Designing a small binder for Pseudomonas YhbS

The target is YhbS, a predicted N-acetyltransferase from Pseudomonas.

Target sequence: MHVLIRAATVDDVDTLITIRTSVVQNHLSVEQMADLGITPQVLIDALRTARCAWVAEVDGQASAFSMVDLEAGEVFAMFVLPTHENLGLGRRLMAEAEAALFEHHDRVYLVTDGRDGIRANGFYQRLGWLKAGGADGDDVRYEKRRAR

Starting binder: RRLSASDLTPTFARVRGGRATLRYRVPELTEEAREAAEAIAERLVAKGYKKVRIIARSADNPDAQLIIELRRQ

Predicted complex (target, then binder):
């Protein structure tokens, strides 16, 4: 098994959409993404503007990605194909996302659903993220500070 | 039309349990941008989302943001 972590480029847009629409938790269909205004062109523009996303490949197959909002200091996407869970891909993708955010921010954040969060909460906590309070309803905010 | 004359640059959306959170970047936080964001939220609630939250931020004023929340009754 060979794992590669790399920055996403515009050539990855269809793959990002495929991964995003193939997860079970927080699932979106292609139609739902289009209704929400998240289109291939929006992703192309984001990737051309900044180095803001990373892809994990397993034996040449793109299997997970992370994406950040560099201005806001937020990790807003972390998705792993169901068939490639528990391979440490999420940890490695978060490391890239965190490094990029900490170039510009002392404190970064993410929001996740607290109800589904047994697996996600444990995952972020093991990476050193701390709960920073509730947001709206069942949402939970996590924050992390730059080391040093 | 769901969006007004390209006043909004959409980013990635988050959906959980019928709740949608959308982020947009706008050149300026105008009344037209607010009206466009409200129209998007209304359309999504009409499609069955329980709650829609839209966050629009101005690139030239990072402390300024517009938040629209709309819930299905």
């Amino acid at each position: 098994m060979h794992v590669l972590i790399r920055a996403a480029t515009v050539d990855d847009v269809d793959t990002l959409i495929t991964i995003r629409t193939s997860v079970v938790q927080n699932h979106l269909s292609v139609e739902q993404m289009a209704d929400l205004g998240i289109t291939p062109q929006v992703l192309i523009d984001a990737l051309r503007t900044a180095r803001c996303a990373w892809v994990a490949e397993v034996d040449g197959q793109a299997s997970a990605f992370s994406m950040v909002d560099l201005e806001a200091g937020e990790v807003f996407a972390m998705f792993v194909l169901p068939t490639h869970e528990n391979l440490g891909l999420g940890r490695r993708l978060m490391a890239e996302a965190e490094a990029a955010l900490f170039e510009h921010h002392d404190r970064v954040y993410l929001v996740t659903d607290g109800r589904d969060g047994i697996r996600a909460n444990g995952f972020y906590q093991r990476l050193g993220w701390l709960k920073a309070g509730g947001a709206d309803g069942d949402d939970v905010r996590y924050e992390k500070r730059r080391a040093r | 039309r769901r969006l007004s004359a390209s006043d909004l640059t959409p980013t990635f959306a988050r959906v959980r349990g019928g709740r949608a959170t959308l982020r947009y970047r706008v050149p300026e936080l105008t009344e037209e941008a607010r009206e466009a964001a409200e129209a998007i939220a209304e359309r999504l609630v009409a499609k069955g989302y329980k709650k829609v939250r839209i966050i629009a931020r101005s690139a030239d004023n990072p402390d300024a943001q517009l938040i629209i929340e709309l819930r299905r009754q």

Nothing here is measured in a lab: the structures are computer predictions, and each mutation's effect is judged from the modelled interface.

What happens when binder Phe12, a strand residue that grazes the target's Phe76, becomes Leu? Predicted binding is reduced, and the variant has no reliable pose. The aromatic ring may matter more than its light contact suggests.

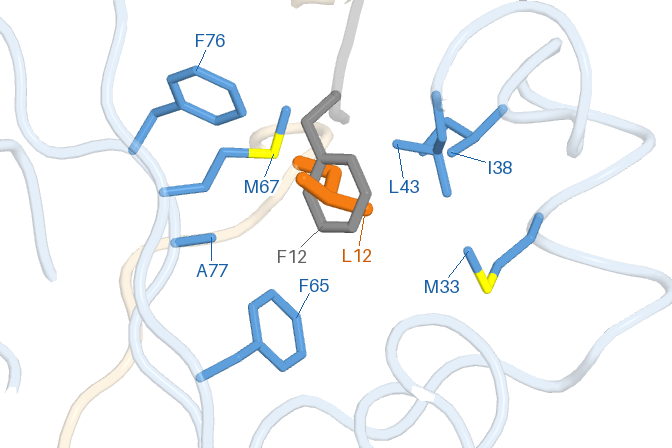
Phe12 to Leu near target Met33, Phe76 and Ala77, with the old side chain gray, the new one orange and target residues blue. Each close-up shows one of several predicted models, with close polar atoms joined by dashes; the text follows the consensus of the predictions, so the two can differ.

How about Ala20 to Lys, where the binder's second strand brushes target Leu36? The modelled interface deteriorates sharply, leaving no trustworthy placement. A long, charged side chain probably fits poorly beside that leucine.

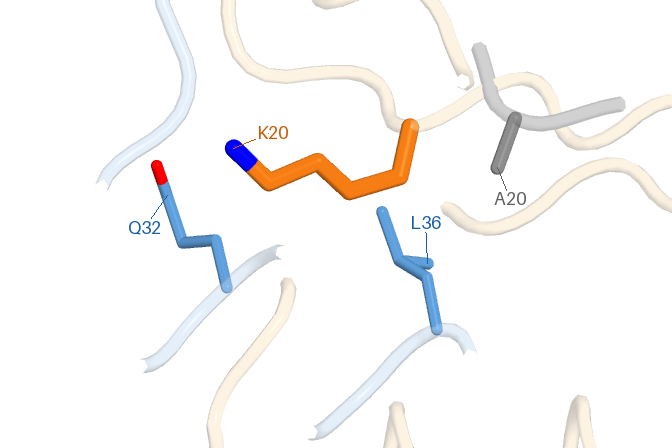
Ala20 to Lys beside target Gln32 and Leu36.

What about Thr21 to Val in the same strand, together with Asn61 to Asp in a loop? Neither original residue keeps contact with the target. The pair is computed to be favorable and becomes the incumbent, the best design so far. The new residues make no steady contact either, though binder Arg14 now rests against target Val111. The benefit seems indirect and cannot be assigned to either mutation.

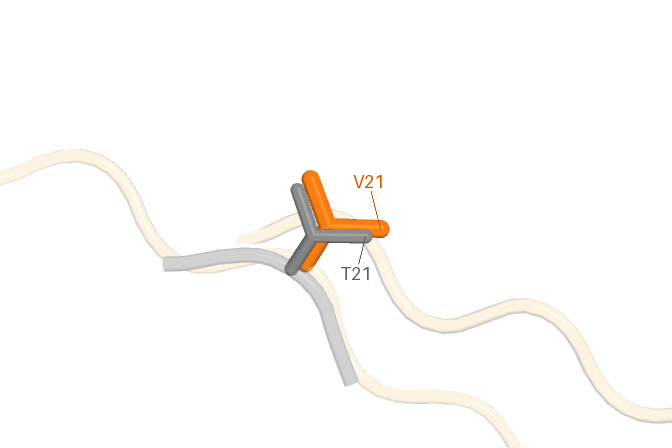
Thr21 to Val, with no target residue near enough to draw.

What does Arg16 to Tyr do? This binder strand residue forms a salt bridge with target Asp113, but also lies near the like-charged Arg115. The variant is expected to be a weaker binder than the incumbent. The pose shifts, and the tyrosine only skims target Asp113, Asp116 and Asp138. Among these acids, a positive charge seems worth the nearby repulsion.

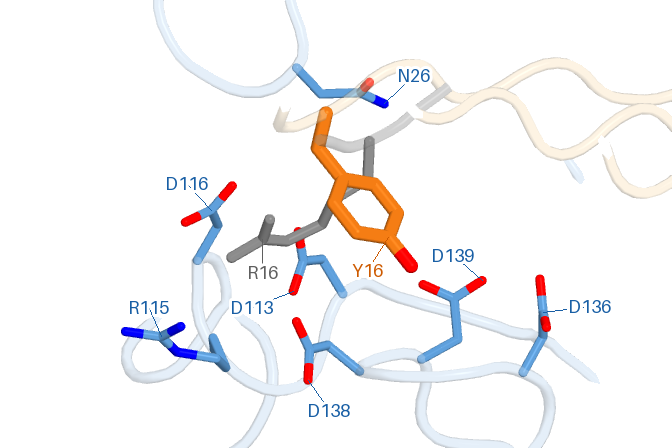
Arg16 to Tyr among target Asp113, Arg115, Asp116 and Asp138.

And Arg14 to Glu, where the binder's arginine pairs with target Glu74 and Asp139 and leans on Val111? By the model, this variant is less likely to bind. The binder shifts, both salt bridges vanish, and the glutamate hardly reaches Val111. Losing the positive charge in acidic surroundings is the likely cause.

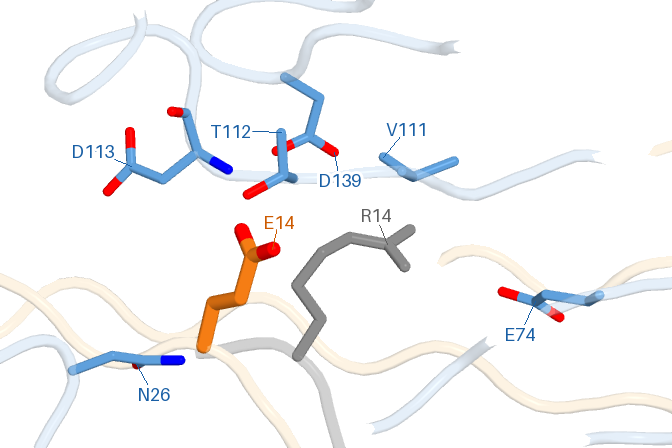
Arg14 to Glu near target Glu74, Val111 and Asp139.

How do two binder loop mutations, Leu8 to Arg and Tyr49 to Val, fare together? Leu8 has no lasting partner, while Tyr49 lightly touches target Gln32 and Leu36. Predicted binding is greatly reduced, and no dependable pose emerges. Losing the tyrosine ring could be responsible, but the two effects cannot be separated.

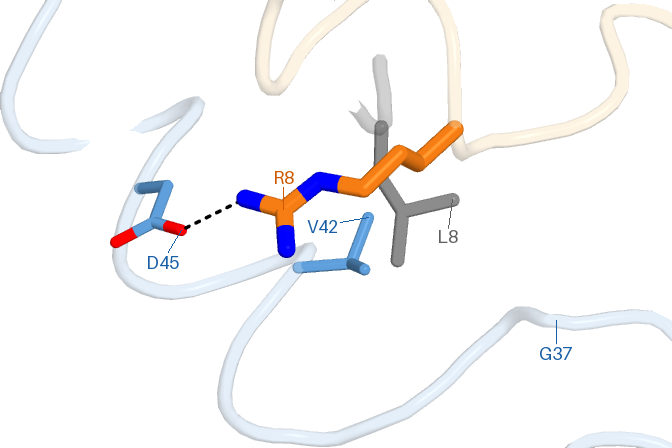
Leu8 to Arg near target Gly37, Val42 and Asp45.

What comes of Ala46 to Arg, at a binder helix position with no steady target contact? The modelled interface improves, making this the incumbent. Arg46 finds no regular partner either, but the pose shifts: binder Phe12 leaves target Phe76 for Val111 and Asp139, and binder Arg14 trades Val111 for Asn26. The added positive charge may suit this acidic site, though no direct contact explains the gain.

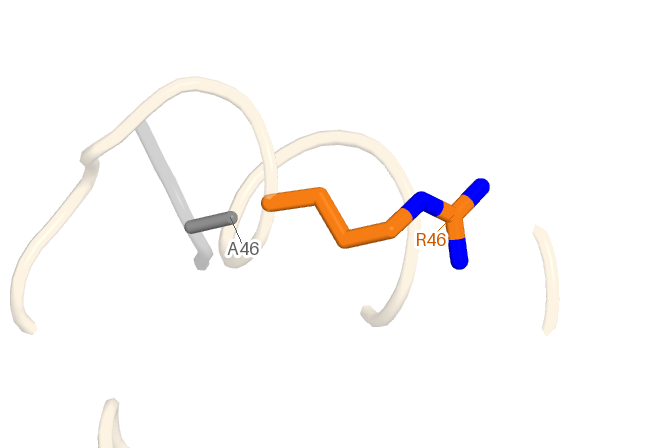
Ala46 to Arg, with no target residue within drawing range.

What if binder Val15 goes to Gln and Lys47 to Met? The valine sits against target Leu28 and Gln32, and the helix lysine makes a salt bridge with target Asp35. The combination is computed to be strongly unfavorable, with no convincing pose. One mutation makes a hydrophobic contact polar and the other removes a charge pair, so either could account for it.

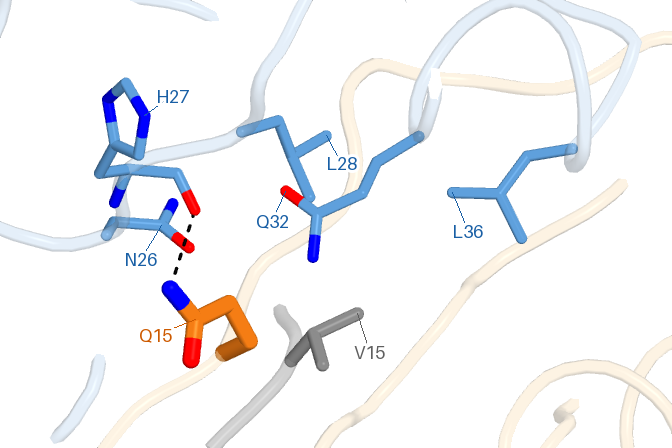
Val15 to Gln near target Leu28, Gln32 and Leu36.

How does Arg14 to Met play out, now that this binder residue lies against target Asn26 and pairs with Asp139? The variant is much less likely to bind, by the model, and cannot be placed reliably. Methionine is long and flexible but neutral, so this result and the glutamate one both suggest that the positive charge matters.

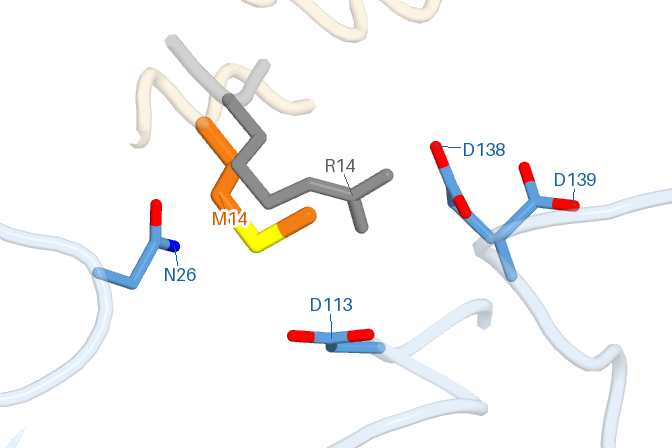
Arg14 to Met near target Asn26, Asp113 and Asp139.

What about Asp63 to Lys, reversing a charge in a binder loop that makes no consistent target contact? Predicted binding is greatly improved, and the variant takes over as incumbent. Lys63 has no steady partner itself. Elsewhere, binder Arg25 swaps its salt bridge with target Glu71 for a hydrogen bond to that residue's backbone, and binder Arg57 settles against target Arg141. Longer-range attraction to the acidic surface is plausible, but the contacts alone do not explain so large a change.

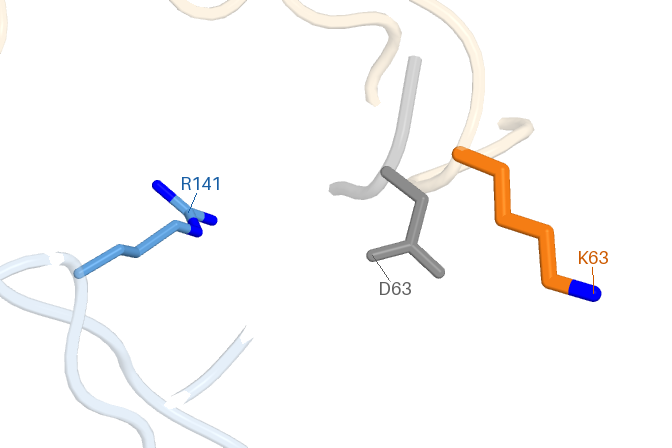
Asp63 to Lys, shown with target Arg141.

What does one hydroxyl do, in Phe12 to Tyr? The binder's ring currently rests on target Val111 and Asp139. The modelled interface deteriorates badly. Tyr12 gains a hydrogen bond to Asp139 but loses Val111, and the shifted binder gives up contacts between its Ala13 and target Leu36, and its Val15 and target Gln32. Taken with the leucine result, this suggests a site that prefers an aromatic ring without a polar tip.

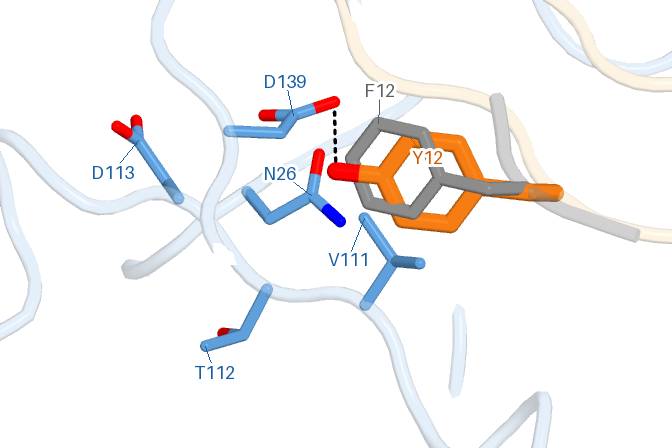
Phe12 to Tyr near target Val111, Asp113 and Asp139.

What happens with Arg23 to Leu, where the binder's second strand lies against target Val111? A weaker binder is expected. Leucine makes only glancing contact with the valine, so arginine's reach, and perhaps its charge, appears more useful than a hydrophobic side chain.

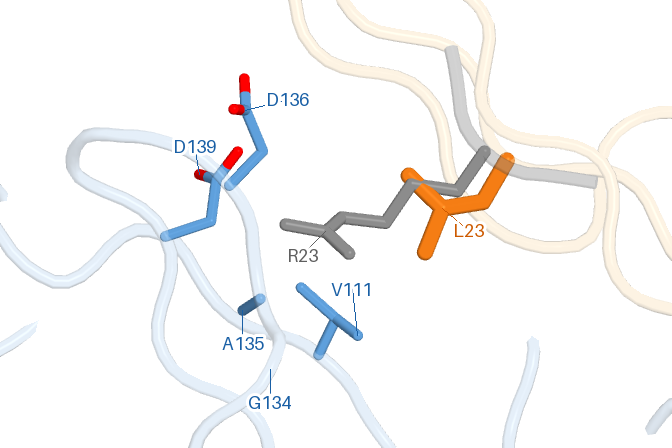
Arg23 to Leu near target Val111, Asp136 and Asp139.

And Tyr49 to Arg, when this binder loop residue now lies against target Asp35 and hydrogen-bonds to it? The mutation is computed to be highly unfavorable, and no credible pose remains. Although arginine could in principle pair with aspartate, the tyrosine's shape seems to matter, consistent with the earlier variant carrying valine here.

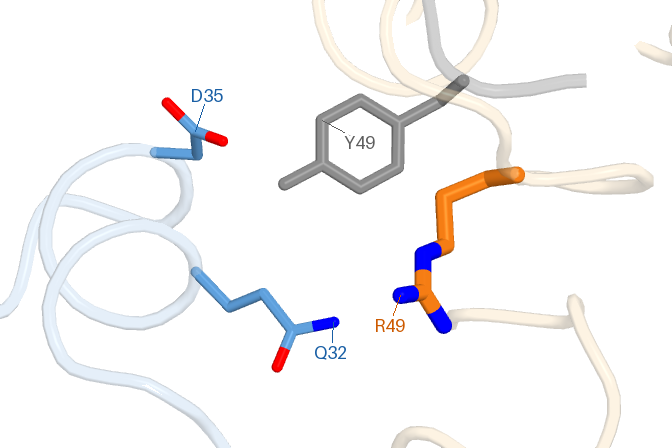
Tyr49 to Arg beside target Gln32 and Asp35.

How does Arg23 to Glu compare with the incumbent, whose arginine still touches target Val111? Predicted binding is reduced. Glu23 forms a salt bridge with target Arg141, but sits near the like-charged Glu74 and no longer rests on Val111. As with leucine, lost reach and positive charge are the probable costs.

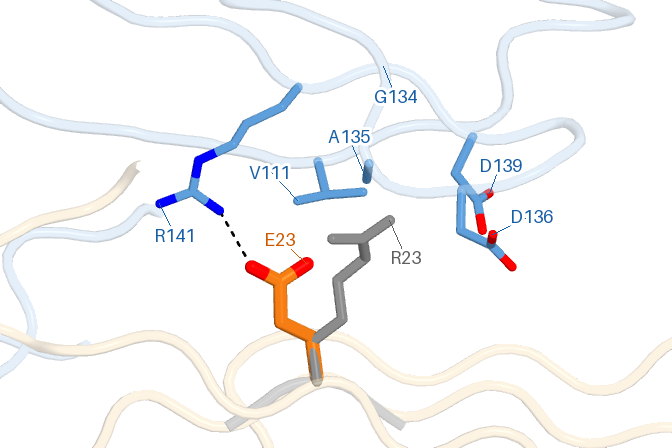
Arg23 to Glu near target Val111, Asp139 and Arg141.

What follows from Ala5 to Pro in a binder loop, plus Leu66 to Ile in its fourth strand? Neither position holds a target contact. The variant is expected to be a much weaker binder. The new residues also stay clear of the target, yet the pose shifts, breaking hydrogen bonds from binder Thr11 to target Glu74 and from binder Arg25 to the target's Glu71 backbone. New salt bridges to those glutamates apparently do not compensate. Either mutation might alter the binder's own shape.

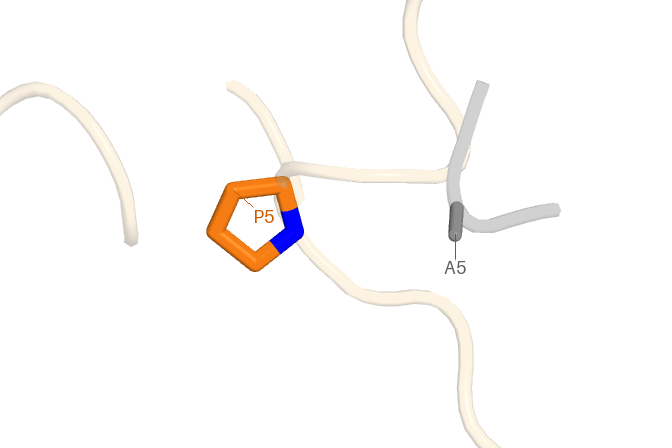
Ala5 to Pro, with the old binder overlaid on the new pose and no target residue close enough to draw.

What about Arg1 to Gln with Pro10 to Leu, both in binder loop positions? Arg1 grazes target Glu71, and Pro10 sits on target Ile38. The model makes this variant less likely to bind. It adopts a different pose, with Gln1 making no steady contact and Leu10 touching target Gly37 and Ile38. Lost charge or lost proline rigidity could be responsible.

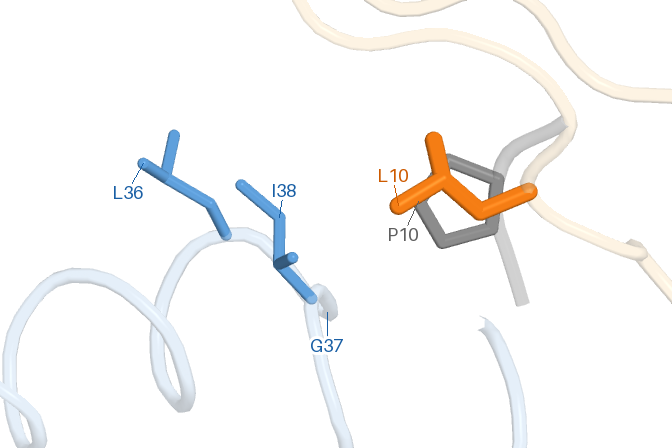
Pro10 to Leu near target Leu36, Gly37 and Ile38, with the old binder overlaid on the new pose.

The best design overall carries Thr21 to Val, Ala46 to Arg, Asn61 to Asp and Asp63 to Lys. Its modelled interface is confident, and its predicted binding is far better than the starting binder's.

Final binder: RRLSASDLTPTFARVRGGRAVLRYRVPELTEEAREAAEAIAERLVRKGYKKVRIIARSADDPKAQLIIELRRQ

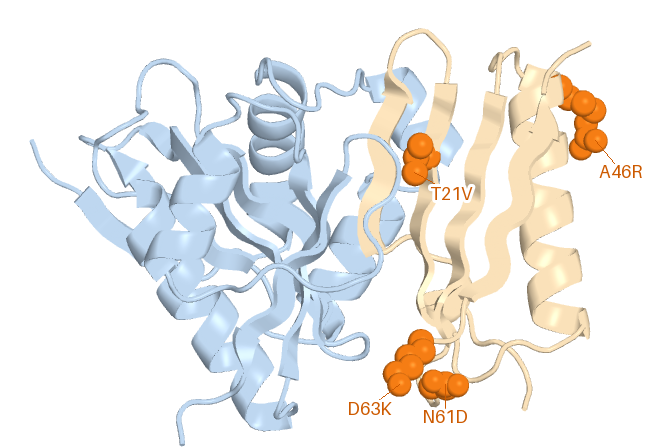
The final complex, with the target pale blue, the binder pale orange and mutated side chains as orange spheres.

The predictions favor a binder that meets this target's acids with positive charge: Arg14 at target Asp139, and Arg16 at Asp113 and Asp138. They also favor Phe12 and the long Arg23 against target Val111, and Tyr49 at target Asp35. Binder Lys47 pairs with that same aspartate, while Pro10 and Val15 cover target Ile38 and Leu28, though these three were only changed alongside other mutations. Binder Ala13, Leu22 and Leu44 meet target Leu36, and Arg53 pairs with target Asp136, all untested.

Beyond the direct contacts, the predictions reward positive side chains at binder positions 46 and 63. They disfavor removing the positive charge at 14, 16 or 23, putting lysine at 20 beside target Leu36, and replacing the rings at 12 or 49, even with residues that offer a new hydrogen bond or charge pair.